The target was the delta subunit of ATP synthase. Its site comprised a hydrophobic patch of strands and loops, flanked by two helices bearing both nonpolar and basic side chains.

Target sequence: MEEIAQVYSRALFEVAKEHGKLDVVREQLGQFADALEQNRDLAVFFFSPYFSTDEKKEGLRRAVDGADPTFVNFLQTLLERHRMPAIYRIRAEYERLWDQERKLLPVEVTSAIDLDEATVKSIGDRIGEQTGQQVELTSRVDPSILGGIVLRVGNQILDASIKHRLDQLRKHVAQA

The starting design, an 80-residue helical minibinder, was: SYMTELKIILLAILAIYLIYEVNMSPKDKKKMKKIIKKILKYFKQMEKLDREGAPKKKFLKVLDKFTEAYREFDELIAQQ

Here is the predicted structure of the unmutated complex.
Amino acid sequence: MEEIAQVYSRALFEVAKEHGKLDVVREQLGQFADALEQNRDLAVFFFSPYFSTDEKKEGLRRAVDGADPTFVNFLQTLLERHRMPAIYRIRAEYERLWDQERKLLPVEVTSAIDLDEATVKSIGDRIGEQTGQQVELTSRVDPSILGGIVLRVGNQILDASIKHRLDQLRKHVAQA
Amino acid sequence: SYMTELKIILLAILAIYLIYEVNMSPKDKKKMKKIIKKILKYFKQMEKLDREGAPKKKFLKVLDKFTEAYREFDELIAQQ
Repeated sequence: MEEIAQVYSRALFEVAKEHGKLDVVREQLGQFADALEQNRDLAVFFFSPYFSTDEKKEGLRRAVDGADPTFVNFLQTLLERHRMPAIYRIRAEYERLWDQERKLLPVEVTSAIDLDEATVKSIGDRIGEQTGQQVELTSRVDPSILGGIVLRVGNQILDASIKHRLDQLRKHVAQA
Repeated sequence: SYMTELKIILLAILAIYLIYEVNMSPKDKKKMKKIIKKILKYFKQMEKLDREGAPKKKFLKVLDKFTEAYREFDELIAQQ
């Protein structure tokens, strides 16, 4: 059922996000789902009703040895709830949530000019309308910034020349 | 991806534009609006080319036009 896969994937995504493990969990979930697709006997073992939950948990420990505890605990929950057959849908929904998370970009503007909250919101909304990219814009005043603006997009500080970034982008496209 | 970096660049350009627009003369606002329209046009062209899987020669040609429009933008900002 699609709704069940959405509930489990959102729960995993929120816990992974809270612990700063979105990328690790994404990778391990993908690796586990790929392994099941590539190994029929492994998929039958985890999906079949003929093995007990305890037997499946023991097999899980061996299959994901060394995986992040958040992901392991999630898989054990799926086994206890008899929901492991939804794993492929859960992966697909986790990927969708992960892609959507990347589309919401925090942007911080630091300048010597004080911008009220309404102006900051209007700028963010206008950027969103122009680009289709959802932006969470915030403003910080730093009087020591003489006649300039510092932008932080995600974890990247754009105090380097946009010209330089365009030059680098051109080189990367040409090299591919 | 290339489009992800390009979107970040566009966001930076638009944020700078909207902040500086507050104190621009009417003459400079009109000139800047024309430049921003070009930047958005070339960005949309690159989005289409990327979506269609177009040859990178075509993408690079539009990227060069986008870059030239950015130089016009940067020059006008420097006059503020």

Binder helix 1 lay across the patch, while helix 3 followed the target's C-terminal helix. Below, residues numbered above 100 belong to the target and all others to the binder. All structures and binding effects were predicted computationally, and none was measured.

Trial 1 combined E21->W, D64->W and T67->F. E21 and D64 had formed salt bridges with target R126 and R170, respectively, and T67 had touched L166. The variant scored far below the starting design. It could not be placed reliably on the target; trading both salt bridges for bulky rings was a plausible cause, though no edit was isolated.

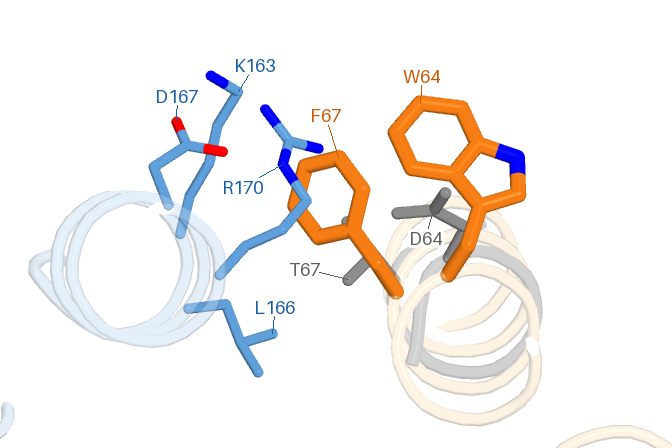
T67->F and D64->W near target K163, L166, D167 and R170, with old side chains gray, new ones orange and target residues blue. The close-ups each come from a single predicted structure, whose polar contacts are dashed; only those that persist from model to model count as bonds in the text.

Trial 2 made K44->R on helix 2, where the lysine had no lasting contact with the target. Predicted affinity was essentially unchanged. Arginine found no partner either, which probably explained the result, although T67 lost its contact with L166.

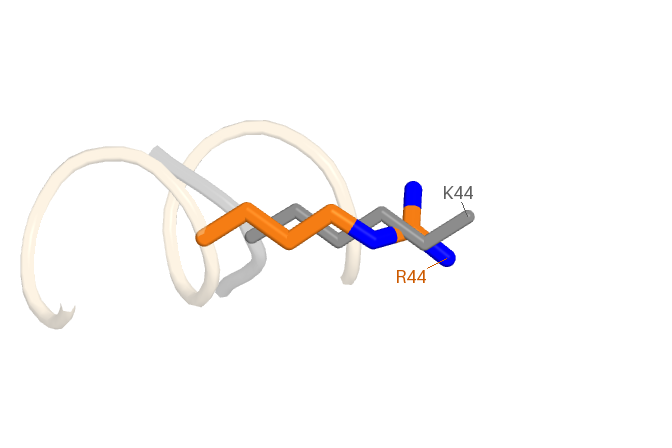
K44->R, with no target residue near enough to be drawn.

In trial 3, T67->Y replaced the threonine resting on L166. The variant scored about level with the starting design, which remained the current lead. Tyrosine reached K163, L166 and R170 and hydrogen-bonded to D167, while L60 lost contact with R170. A large ring was apparently tolerated here, but its added contacts brought no net gain.

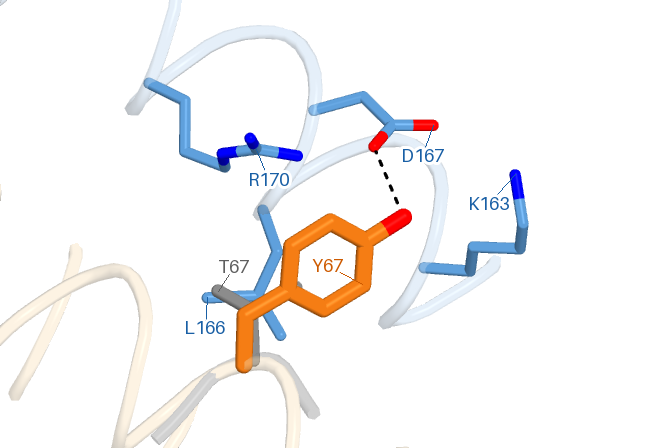
T67->Y beside target K163, L166, D167 and R170.

Trial 4 joined I8->W, L14->K and I19->F on helix 1. I8 had lain against V153 and L158, L14 against Q130, and I19 against V109, L115 and I149. The set was predicted to impair binding, and no dependable pose emerged. The rings may have crowded the patch, or the lysine may have been repelled by R126.

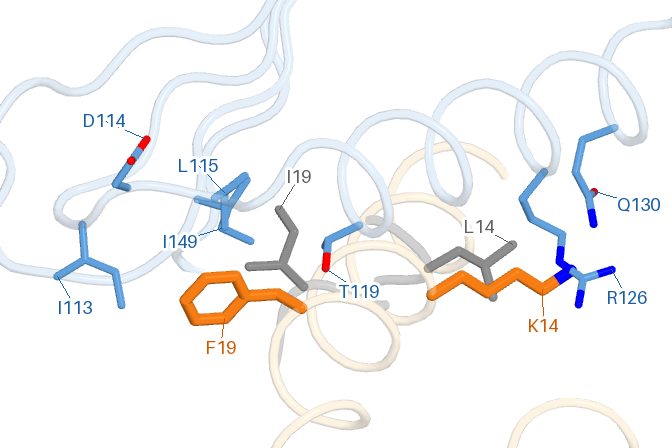
I19->F and L14->K among target residues including L115, R126, Q130 and I149.

Trial 5 introduced V22->L toward the end of helix 1, where valine had made no consistent target contact. The modelled interface improved, and this variant became the current lead. Leucine met T119, suggesting that its extra reach extended the nonpolar packing at the edge of the site.

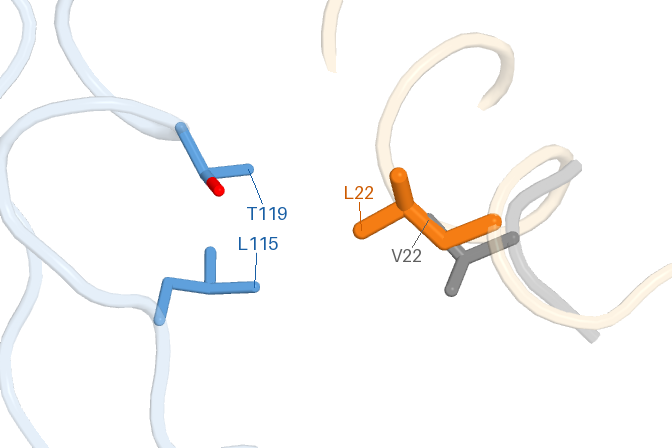
V22->L near target L115 and T119.

Trial 6 combined E5->A, Y20->N and F59->L. E5 had paired with R165 and touched L169, Y20 had covered I149, and F59 had rested on V173. Predicted affinity was lower than for the current lead. A5 and N20 only grazed L169 and I149, whereas L59 still met V173; elsewhere, Y2 lost H172 and L18 gained I127. Thinner coverage by the smaller side chains probably contributed.

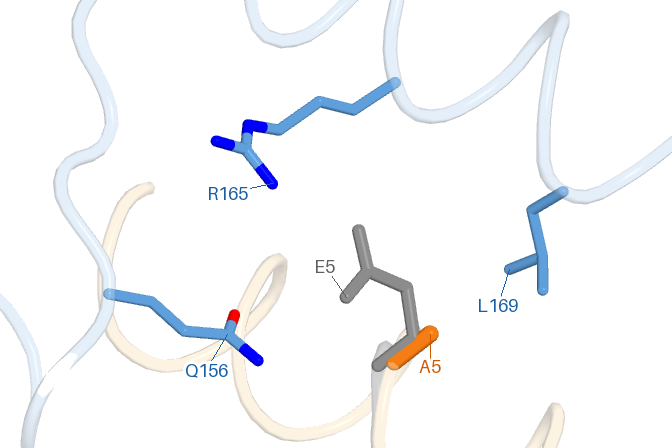
E5->A beside target Q156, R165 and L169.

Trial 7 made I9->K, A12->K and D64->E. I9 had contacted R165 and L166, A12 had brushed L151, L158 and I162, and D64 had paired with R170. The variant scored far below the current lead, and its position on the target was uncertain. A likely cause was the cost of burying lysines against hydrophobic residues near the positive R165, although the edits were not separated.

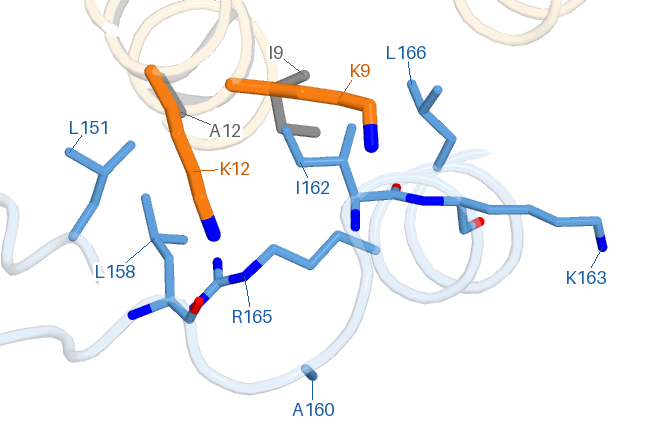
A12->K and I9->K laid onto the earlier design's pose, near target L151, L158, I162, R165 and L166.

Trial 8 brought together L6->I, L63->F and R71->D. L6 had touched L169, L63 had touched L169 and R170, and R71 had lacked a regular partner. Predicted affinity was higher, and all three edits joined L22 in the current lead. I6 kept L169, F63 added L166 to the earlier contacts, and D71 formed a salt bridge with K163. Broader packing, better charge matching or both may have outweighed the loss of Y2's contact with H172 and of the links from E5 and I9 to R165.

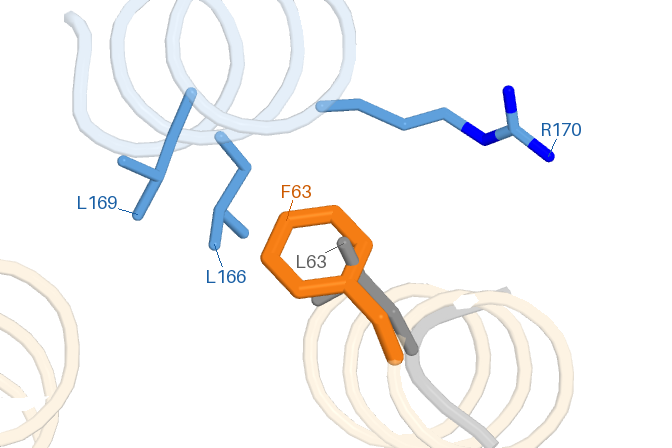
L63->F against target L166, L169 and R170.

In trial 9, L11->I altered a helix 1 residue lying against T131 and Q133. The edit was predicted to improve binding and was carried forward. Isoleucine retained Q133 but exchanged T131 for I127, while K7 lost its hydrogen bond and packing with Q133. Because the two side chains are isomers, the gain probably came from shape, with different branching finding a more hydrophobic partner.

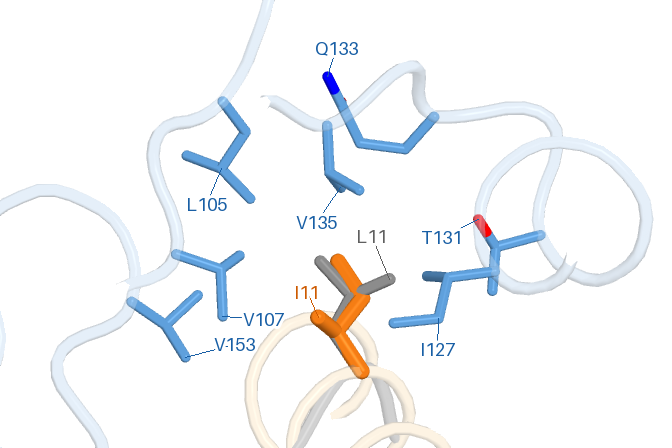
L11->I among target residues including I127, T131, Q133 and V153.

Trial 10 tested F66->L, at a helix 3 position that had contacted L166. The modelled interface was about as favorable as before, and the current lead kept F66. Leucine no longer held a target contact, while I11 picked up V153. The ring may have been dispensable because F63 and Y70 also covered L166.

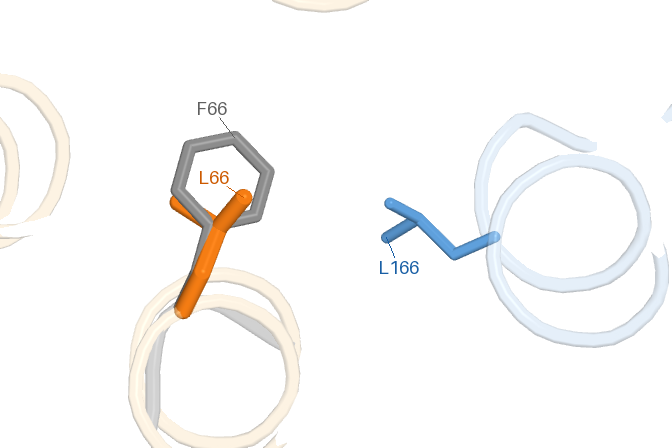
F66->L near target L166.

Trial 11 applied L18->K to a leucine resting on I123 and R126. The modelled interface deteriorated sharply. Lysine touched the same residues but placed its positive charge close to R126, and E21 lost its salt bridge to that arginine. Repulsion was the likely cause, and new contacts from L14 to I127 and Q130 did not compensate.

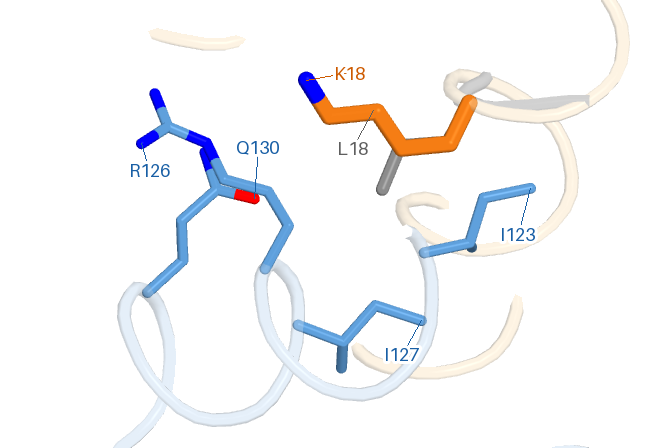
L18->K beside target I123, R126, I127 and Q130.

In trial 12, I19->T replaced the isoleucine seated among V109, L115 and I149. The variant scored below the current lead. Threonine retained only I149, and was probably too short and polar to fill this hydrophobic pocket.

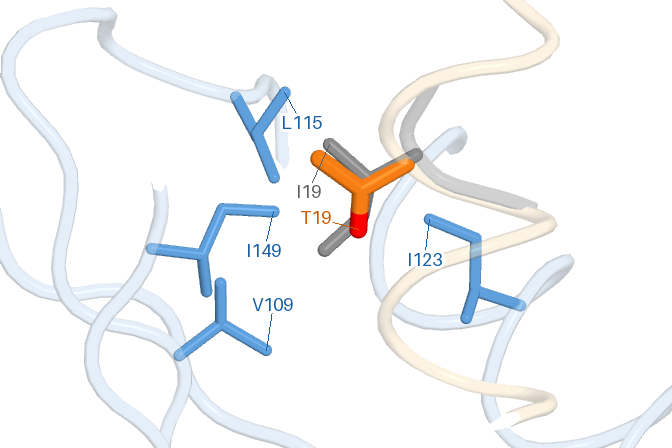
I19->T among target V109, L115, I123 and I149.

Trial 13 made I19->E at the same site between V109, L115 and I149. Predicted affinity was much lower than for the current lead. Glutamate hydrogen-bonded to S111 and touched L115, but lost V109 and I149. That bond presumably could not repay both the lost packing and the cost of stripping water from a charged group.

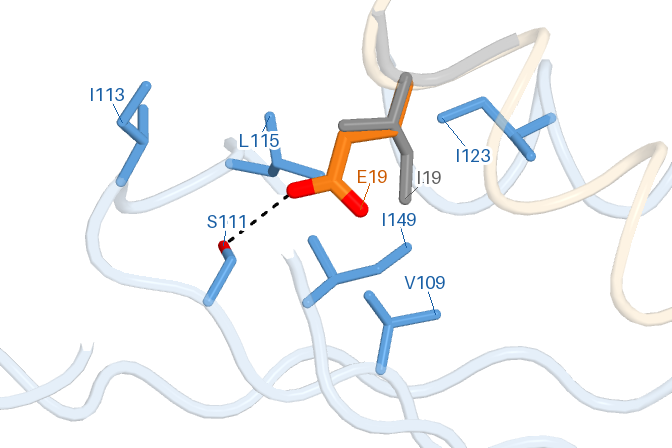
I19->E near target V109, S111, L115 and I149.

Trial 14 introduced A15->L where alanine had sat against L151. The edit was predicted to impair binding, even though leucine reached V107, I127 and L137 as well as L151. The contacts alone did not explain this; the larger side chain may have kept helix 1 from seating closely.

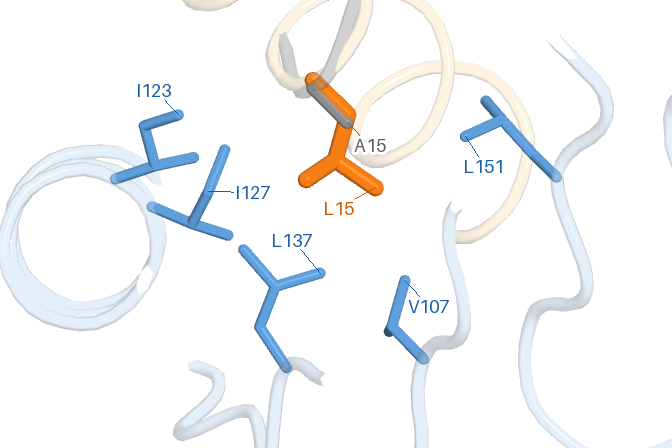
A15->L among target V107, I123, I127, L137 and L151.

In trial 15, Y20->L replaced the tyrosine covering I149. Predicted affinity changed little, and the edit was not retained. Leucine preserved that contact, and L40 gained one with Q130. Given asparagine's poor contact in trial 6, the position seemed to call for nonpolar bulk, with or without a ring.

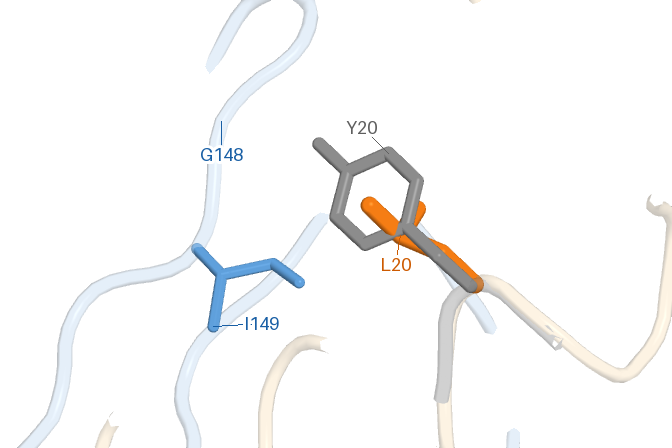
Y20->L beside target G148 and I149.

Trial 16 combined K56->N, F59->E and F63->S on helix 3. K56 had hydrogen-bonded to the backbone of A174 and A176 and leaned on A176, F59 had covered V173, and F63 had spanned L166, L169 and R170. The modelled interface deteriorated. N56 made backbone hydrogen bonds to V173 and A176, and E5 regained its salt bridge with R165, but E59 and S63 scarcely reached V173 and R170. Lost aromatic packing was the likeliest reason, although each edit's share was unresolved.

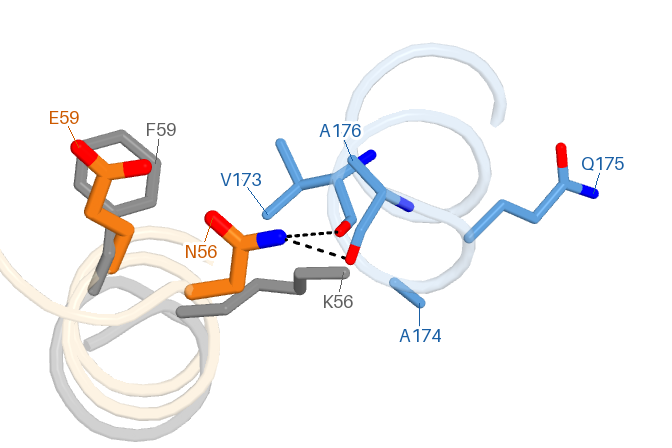
K56->N and F59->E near target V173, A174, Q175 and A176.

The best design overall came from trial 9 and carried L6->I, L11->I, V22->L, L63->F and R71->D. It scored far above the starting design, and its interface was predicted with confidence.

Its sequence was: SYMTEIKIILIAILAIYLIYELNMSPKDKKKMKKIIKKILKYFKQMEKLDREGAPKKKFLKVFDKFTEAYDEFDELIAQQ

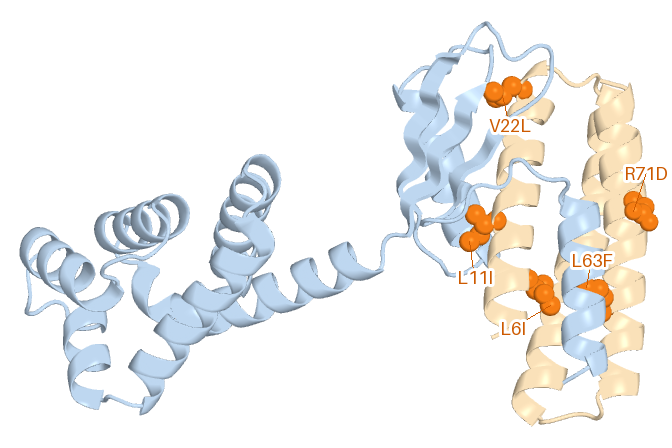
The whole final complex, with the target pale blue, the binder pale orange and side chains that differ from the start as orange spheres.

Overall, the predictions favored a closely fitted hydrophobic face on binder helix 1. This meant isoleucine at position 11 against target I127, a small alanine at 15 against L151, leucine at 18 against I123, isoleucine at 19 among V109, L115 and I149, and leucine at 22 reaching T119. Positions 8 and 9 remained aliphatic, while 20 accepted tyrosine or leucine.

On helix 3, the predictions favored large nonpolar side chains at 59 and 63 over the target helix from L166 to V173, whereas 66 and 67 tolerated the single edits tried. Acidic residues at binder positions 21, 64 and 71 complemented target R126, R170 and K163, although the evidence for these acids and for 59 and 63 came from combined edits. The changes to avoid were charge within the hydrophobic face, a positive group beside R126, added bulk at 15, and a shorter or polar side chain at 19.